Reading a predicted interface: a minibinder against an OBP47-like protein

The target is an OBP47-like domain-containing protein from Tephritidae, the true fruit flies, and the sequence shown may be one domain of it.
Target sequence: MKASLVYFAVIFAFAGHIKADDANNATVDCTKPPRFVPPHLCCPVPDLNTEELMEQCADYAKLGPPPPPPPMGNRGPPPRGGPHRHGPHHHPCLTECIFNQTGVLDATRELNVDKFSELLDTAVKDNEEMAAIMEESFETCSAKAAEFKVKIAEKAKDPGFAERMAQHKSLNCSPLAAMIMACTSMETFKNCPTSSWNDSVECNTARDFVKACKRDGTPRI
The binder is a minibinder of 93 residues.
Starting design: EDLEDLFFEFLSYFIDFIVNQYLPPRDLDPDNIKDPDEFKDALRRLIERYFDDDSEIARFLRRLINSDYLPEFKDFFRFFLELFRLFFDDDDD

Here is the predicted structure of the unmutated complex.
Amino acid sequence: MKASLVYFAVIFAFAGHIKADDANNATVDCTKPPRFVPPHLCCPVPDLNTEELMEQCADYAKLGPPPPPPPMGNRGPPPRGGPHRHGPHHHPCLTECIFNQTGVLDATRELNVDKFSELLDTAVKDNEEMAAIMEESFETCSAKAAEFKVKIAEKAKDPGFAERMAQHKSLNCSPLAAMIMACTSMETFKNCPTSSWNDSVECNTARDFVKACKRDGTPRI
Amino acid sequence: EDLEDLFFEFLSYFIDFIVNQYLPPRDLDPDNIKDPDEFKDALRRLIERYFDDDSEIARFLRRLINSDYLPEFKDFFRFFLELFRLFFDDDDD
Repeated sequence: MKASLVYFAVIFAFAGHIKADDANNATVDCTKPPRFVPPHLCCPVPDLNTEELMEQCADYAKLGPPPPPPPMGNRGPPPRGGPHRHGPHHHPCLTECIFNQTGVLDATRELNVDKFSELLDTAVKDNEEMAAIMEESFETCSAKAAEFKVKIAEKAKDPGFAERMAQHKSLNCSPLAAMIMACTSMETFKNCPTSSWNDSVECNTARDFVKACKRDGTPRI
Repeated sequence: EDLEDLFFEFLSYFIDFIVNQYLPPRDLDPDNIKDPDEFKDALRRLIERYFDDDSEIARFLRRLINSDYLPEFKDFFRFFLELFRLFFDDDDD
């Protein structure tokens, strides 16, 4: 054993003396989620709300993020609630309108990946790596949506669940499109291109947590 | 504003939070929250734990806590948390 290494080993053992847990200082604690940071502040994606879609979904336009102002023109001042919000907002009515208008979600509640890819070509045309990651993310979340449909059909055999579902079917909008977009946003966040990532303490902490931990507060293996 | 509008506004702030695993089901599990006063306290703890006090989300949650719709909102939230668990809960792999 080298004398200088013995000095440093003794100092660290004496100071911390958590010899069984030396590595725990770098380990994410899945029982203590970090403070929330909106995913789009860490992994900014272009707003999928084109000017044409905002016109088609005008009844819901004030419920989601404001459209980007034209470079030379003003469609109006930004909302009083603050600066431009970036990235998708998952208001159920706006998101459902966008999915219906683009054909991403049809009246039979089937998802169309090709229509989502067309939307990306319009909204993410300057970032091919991001567009590819978002498309792959949407494919993953479309598979989750298909599994969800099966789980709903099984749960609906329970009369209690069927009654609760019927009580909420009269909502003006379904949350399904917003759930799919939030799923897509999370998968994109986890796989964000390095060139697009906001390298901040808050964002890095959030990503480390999401990648290391399950929703139930247990580590991923 | 009505209950449906309040609930859609809630979803617009919180769906990313729930999906990104910052709102474990047990923190706001309706089965562990028996009455509206416990639900208010759970929402206050949520603000302190996860959000900046001056954030739009924190301001919304304080408005929700003081709403006359809070008891009915809890029932909406319980059902949609049930749906979110079916969609977003991790598989064992």

Every structure and every outcome described here comes from computation, and none has been measured in a laboratory.

The site on the target has two characters. Much of it is greasy: Phe148, Phe161, Met179, Ile180 and Ala182 on helices, with Pro33, Pro34, Phe36 and Leu171 on loops. Around this lies positive charge from Arg35, Lys144, Lys151, Lys155, Arg164, Lys214, Arg215 and Arg220. The starting binder lays its helices 1 and 4 along the greasy surface, while residues 48 to 52, where helix 2 runs into a loop, hold the target's 33 to 36 loop. Each step below changes the best design so far, and its changes are kept only if the new design is predicted to bind better.

What happens when F17R and D92N, near the two ends of the binder, are combined with F51P and E56K in the middle? Predicted binding is weaker, so the starting design remains the best so far. In the starting design, the binder's Phe51 packs against the target's Phe36 and its backbone hydrogen-bonds to Arg35; Pro51 keeps only faint contact with either. Arg17 still reaches Phe36, and positions 56 and 92 have only slight contacts throughout. Proline has no backbone N–H to offer, which may be part of the problem, but the whole pose also shifts, so no single change can be blamed.

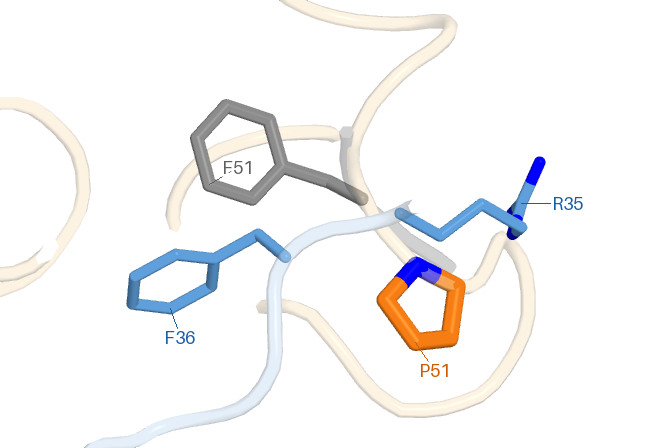
Close-up of F51P, with the old side chain in gray, the new one in orange and the target's Arg35 and Phe36 in blue; the old binder is laid onto the new pose. The close-ups each come from a single predicted structure, whose polar contacts are dashed; the text goes by what most predictions agree on, which may be fewer bonds.

How does the design respond to E1M at the start of the chain, E48A and Y50F on helix 2, and I57Q on helix 3? It is expected to be a stronger binder, and all four changes are carried forward. Phe50 keeps Tyr50's packing on the target's Pro33 and its backbone pairing with Phe36, and adds contact with Pro34. Ala48 keeps the backbone hydrogen bond to Arg35, which does not depend on the side chain. Gln57 touches Phe36 less than Ile57 did, and residue 1 has no steady contact either way. A plain aromatic ring probably suits the two prolines, though the four changes were not separated.

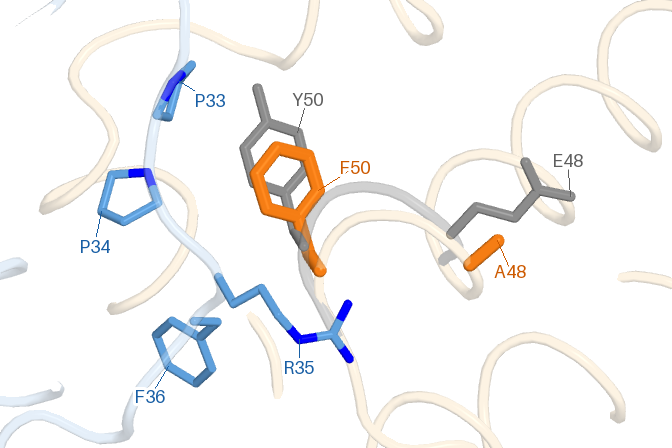
Close-up of Y50F and E48A with the target's Pro33, Pro34, Arg35 and Phe36.

Can two neighbors on helix 1 be swapped in character, with F8K and E9F? The pair is computed to be unfavorable, and neither change is kept. Phe8 packs on the target's His91, Pro92, Cys93, Leu171 and Cys173. Lys8 holds three of these and gains a side-chain hydrogen bond to the backbone of Leu171. Phe9 finds new packing on Leu63, Gly64, Pro65 and Pro66, where Glu9 barely met His91. More contact does not bring a better prediction here, and the contacts do not explain why.

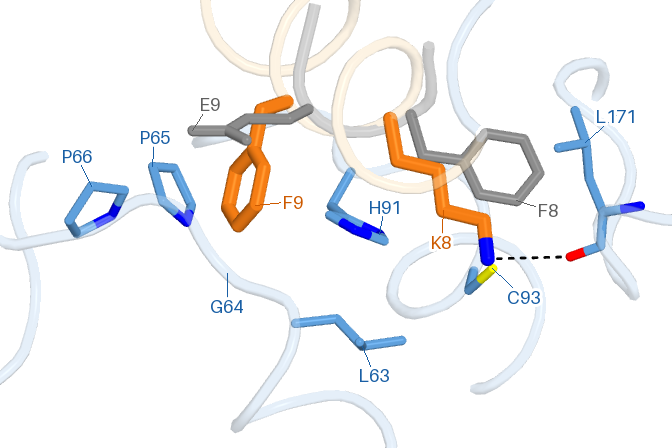
Close-up of F8K and E9F with the target's Leu63, Gly64, Pro65, Pro66, His91, Cys93 and Leu171.

What if F8K is instead paired with R49Q on helix 2? Predicted binding is about the same, so the best design so far stays as it was. Lys8 still packs on His91, Pro92, Cys93 and Leu171, losing only Cys173, perhaps because its long carbon chain can stand in for part of the ring. Gln49 keeps the backbone hydrogen bond to Arg35. Set beside the previous step, this casts suspicion on E9F rather than F8K, unless R49Q is hiding a cost.

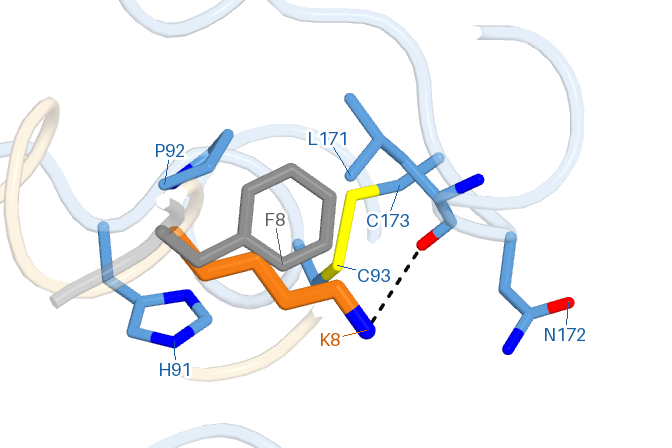
Close-up of F8K with the target's His91, Pro92, Cys93, Leu171, Asn172 and Cys173.

What do D16Q on helix 1, D52Y on the loop after helix 2, and F87E with F88L at the end of helix 4 do together? This design is expected to be a much weaker binder, and it is set aside. Phe87 sits among the target's Lys144, Ala145, Phe148, Met179, Ile180 and Cys183; Glu87 keeps only Phe148. Leu88 loses Met179 and Cys183, Tyr52 gives up a salt bridge with Arg35 but still packs on it, and Gln16 barely meets Pro39. A charged side chain is probably a poor tenant for so greasy a pocket, although the pose shifts and the other changes may share the loss.

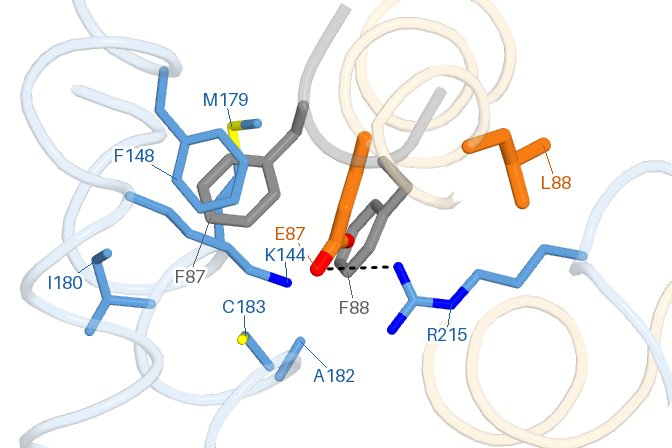
Close-up of F87E and F88L with the target's Lys144, Phe148, Met179, Ile180, Ala182, Cys183 and Arg215.

Does position 8 accept histidine, when F8H comes with A48Q, E56G and D90N? The prediction is essentially unchanged, and the changes are not adopted. His8 packs on His91, Pro92, Cys93 and Cys173, loses Leu171, and gains a side-chain hydrogen bond to the backbone of Cys173. Gln48 keeps the backbone bond to Arg35, while positions 56 and 90 make little contact before or after. Histidine is also a flat aromatic ring, which may be why it can replace phenylalanine here.

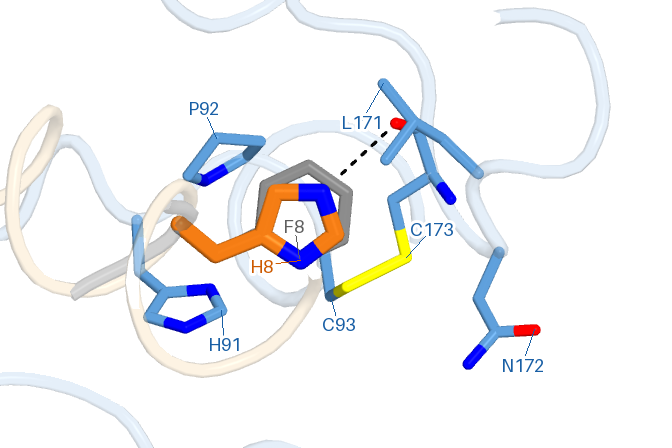
Close-up of F8H with the target's His91, Pro92, Cys93, Leu171, Asn172 and Cys173.

What follows from L11M and D16F on helix 1, F50L on helix 2 and E82D on helix 4? Predicted binding is much weaker, and the best design so far is untouched. Met11 loses Leu11's packing on Pro92, and Phe16 loses Asp16's packing on Pro39. Leu50 leaves Pro33 and Pro34 and no longer pairs with Phe36 through the backbone, though it packs on that residue. Asp82 keeps both the Phe161 contact and the salt bridge with Arg164, so it looks a less likely culprit. The pose moves as well, which blurs the share of each change.

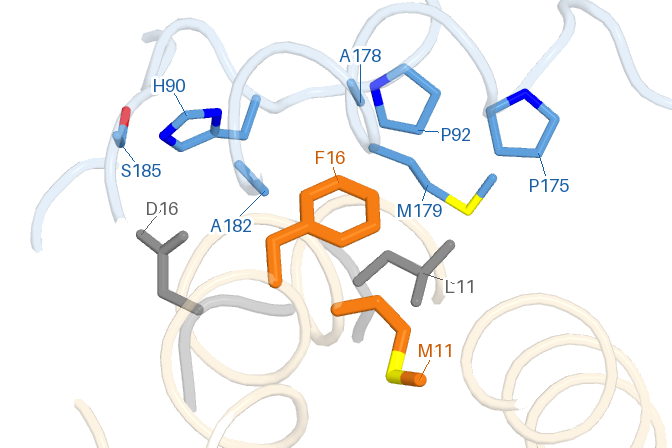
Close-up of D16F and L11M with the target's His90, Pro92, Pro175, Ala178, Met179, Ala182 and Ser185.

What is the effect of L23E after helix 1, F51L after helix 2, Q57S on helix 3 and D89G after helix 4? The combination is computed to be unfavorable, and none of it is kept. Glu23 still packs on the target's Arg215, as Leu23 did. Leu51 keeps its backbone hydrogen bond to Arg35 but loses the packing on Phe36. Ser57 and Gly89 give up contacts that were already faint. The lost contact between two aromatic rings, at position 51, is one plausible reason among four changes.

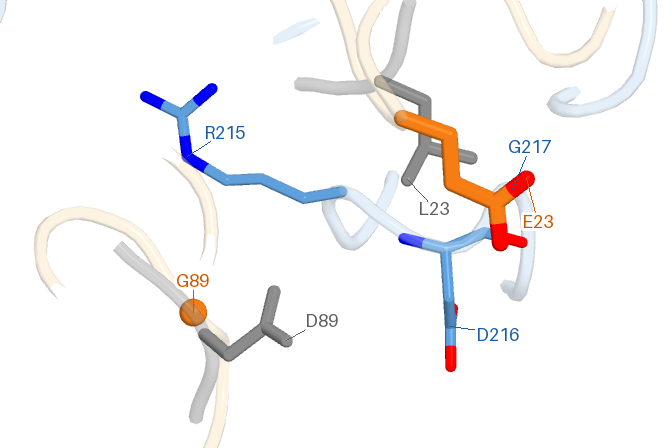
Close-up of L23E and D89G with the target's Arg215, Asp216 and Gly217.

How do L11F on helix 1, R49Y on helix 2, L83Q on helix 4 and D90E just beyond it fare together? This is expected to be a far weaker binder, so the changes are dropped. Glu90 gains salt bridges with the target's Arg215 and Arg220, yet much is lost elsewhere. Phe11 no longer meets Pro92, Gln83 loses Phe161 while keeping Phe148, and Tyr49 trades the backbone bond to Arg35 for a side-chain bond to the backbone of Pro34. Polar Gln83 is probably less at home between two phenylalanines, but the pose also shifts. New salt bridges alone do not secure a good prediction.

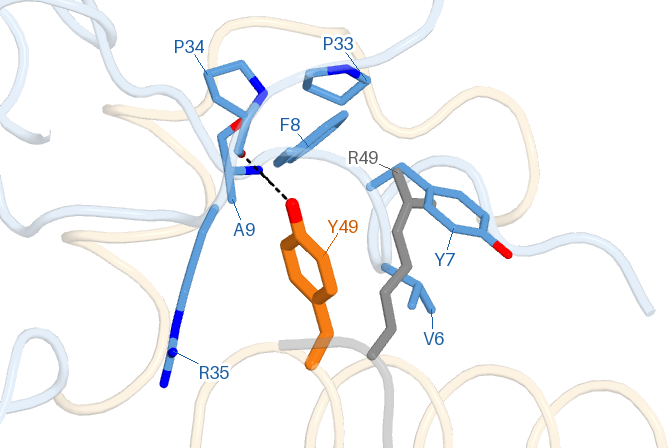
Close-up of R49Y with the target's Val6, Tyr7, Phe8, Ala9, Pro33, Pro34 and Arg35, the old binder laid onto the new pose.

Does the salt bridge on helix 4 matter, when E82I is made along with A48N on helix 2? Predicted binding hardly moves, and the best design so far stands. Ile82 gives up Glu82's salt bridge with the target's Arg164 but still packs on Phe161. Asn48 keeps the backbone hydrogen bond to Arg35. A greasy side chain beside Phe161 may make up for the missing charge pair.

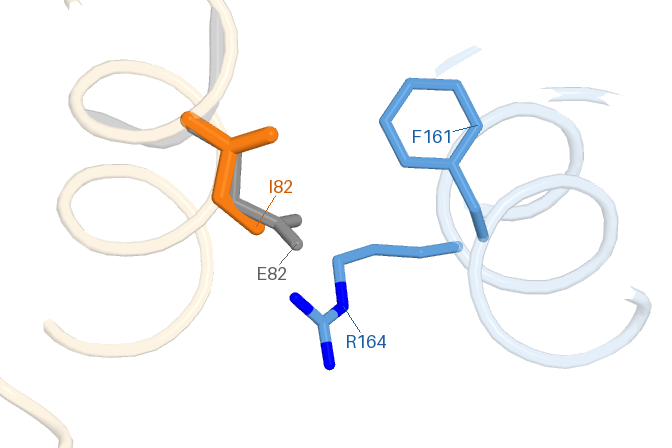
Close-up of E82I with the target's Phe161 and Arg164.

What do L11K on helix 1 and F50Y on helix 2 do as a pair? Predicted binding is weaker, and both changes are discarded. Lys11 keeps the packing on Pro92 and gains a hydrogen bond to Asn172, but nearby Glu4 loses its own hydrogen bond to Asn172 and its packing on Leu171. Tyr50 keeps Pro33 and the backbone pairing with Phe36 while losing Pro34. The added hydroxyl may fit the prolines less well, in line with the earlier gain that included Y50F, but L11K could equally be responsible.

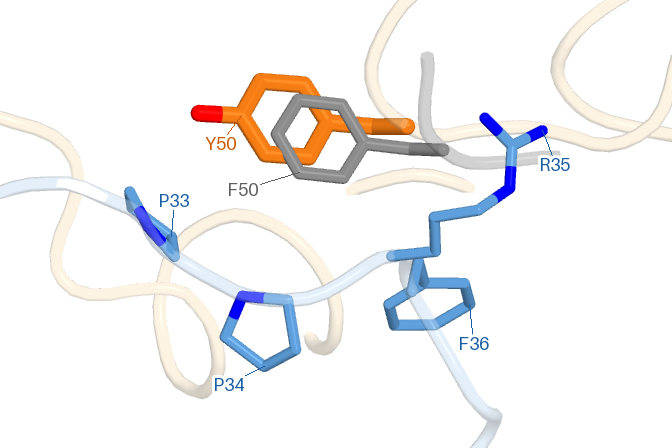
Close-up of F50Y with the target's Pro33, Pro34, Arg35 and Phe36.

What is the result of L3K on helix 1 and L23R on the loop that follows it? The pair is computed to be favorable, and both changes join the best design so far. Leu23 packed only on the target's Arg215. Arg23 packs on Pro33, Phe209, Lys214 and Arg215, and its side chain hydrogen-bonds to the backbone of Cys213 and Lys214. Residue 3 has no steady contact before or after, so the contacts point to position 23. Arginine's length and polar end probably outweigh the like charge of Arg215 close by.

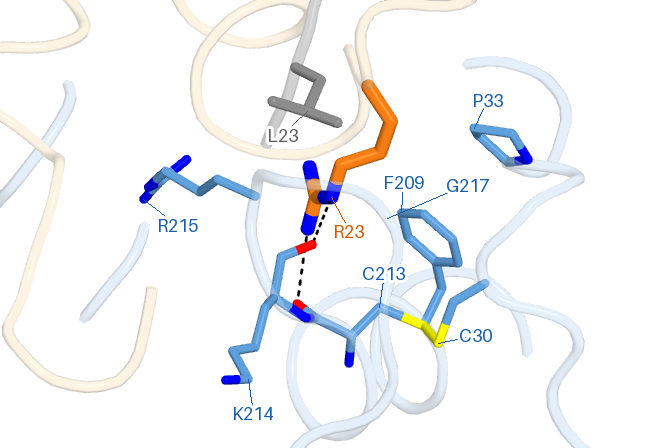
Close-up of L23R with the target's Cys30, Pro33, Phe209, Cys213, Lys214, Arg215 and Gly217.

How does this improved design take D16F on helix 1, R49H on helix 2, E56D on helix 3 and F79K on helix 4? It is expected to bind much more weakly, and the changes are not kept. Asp16 packs on the target's Phe36 and Pro39 and hydrogen-bonds to His90; Phe16 barely touches Pro39. Lys79 loses Phe161 and His168, though it gains a hydrogen bond to Gln167. His49 keeps the backbone bond to Arg35 and adds contact with Pro33, and position 56 matters little by contact. A positive charge beside Arg164 is probably unwelcome at position 79, but the pose shifts too.

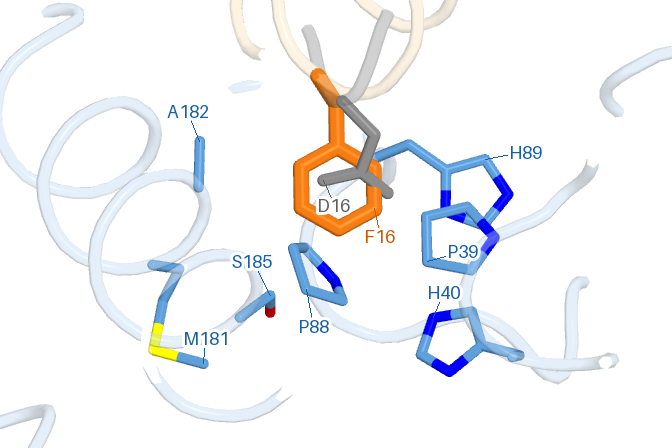
Close-up of D16F with the target's Pro39, His40, Pro88, His89, Met181, Ala182 and Ser185.

What comes of E4A on helix 1, F50L on helix 2, L83I on helix 4 and D93R at the chain's end? Predicted binding is far weaker, and the best design so far holds. Ala4 loses Glu4's packing and hydrogen bonds at Asn172, which its short, nonpolar side chain cannot replace. Leu50 again leaves Pro33 and Pro34 and loses the backbone pairing with Phe36. Ile83 keeps Phe148 and Phe161 and adds Met179, while residue 93 makes no firm contact. The losses at positions 4 and 50 look more telling, though they cannot be separated.

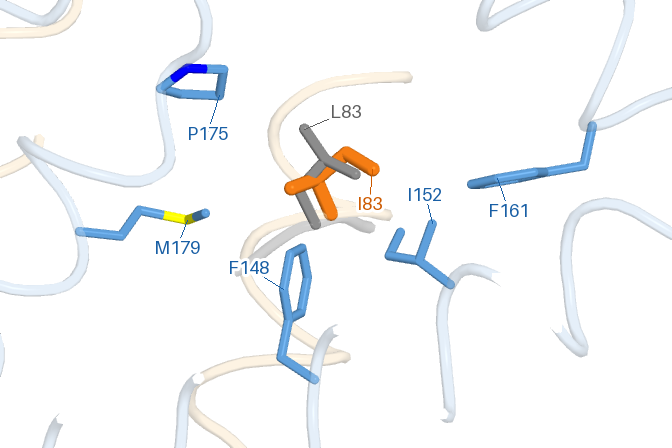
Close-up of L83I with the target's Phe148, Ile152, Phe161, Pro175 and Met179.

What do L11M and Q21N on helix 1, R49H on helix 2 and F87L on helix 4 add up to? The set is computed to be unfavorable, and it is not carried forward. Leu87 keeps Lys144, Phe148, Met179 and Ile180 but loses Ala145, Leu176 and Cys183, perhaps because it is smaller than phenylalanine. Asn21 gives up side-chain hydrogen bonds to the backbone of Pro34, Arg35 and Val37 for others around Val210, Cys213 and Arg215. Met11 keeps Pro92 and His49 keeps Arg35, so their contacts give little sign of harm.

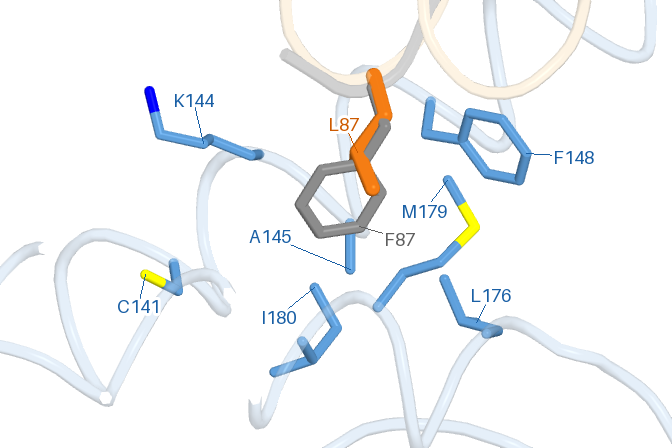
Close-up of F87L with the target's Cys141, Lys144, Ala145, Phe148, Leu176, Met179 and Ile180.

The best design overall is the one that gained L3K and L23R, on top of E1M, E48A, Y50F and I57Q. It is predicted to bind better than the start.
Final design: MDKEDLFFEFLSYFIDFIVNQYRPPRDLDPDNIKDPDEFKDALRRLIARFFDDDSEQARFLRRLINSDYLPEFKDFFRFFLELFRLFFDDDDD

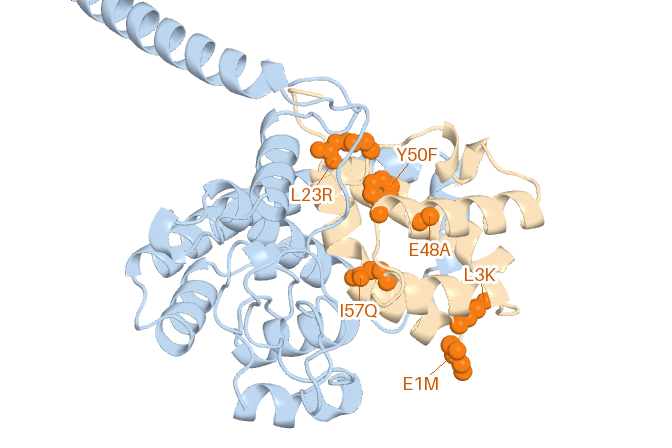
The whole final complex, with the target in pale blue, the binder in pale orange and the side chains that differ from the start as orange spheres.

What, then, does this target want from a binder? The predictions favor large greasy side chains on helix 4, with Phe87 in the pocket around Phe148 and Met179, and Phe79 and Leu83 beside Phe161. Every set that altered one of these fared worse, though always with other changes present. On the 33 to 36 loop, they favor Phe50 against the prolines and Phe51 against Phe36; leucine at either position appears only in weaker designs. At position 23, a long, positive side chain that can hydrogen-bond to the target's backbone looks better than a greasy or acidic one. On helix 1, Glu4, Leu11 and Asp16 are best left alone, since every set that changed them was predicted to be weaker. Some places are more forgiving: position 8 accepts lysine or histidine in some sets, position 48 works mainly through its backbone, and position 82 can lose its salt bridge. What to avoid is charge in the greasy pocket, proline at position 51, and trust in a new contact or salt bridge when the rest of the interface gives way.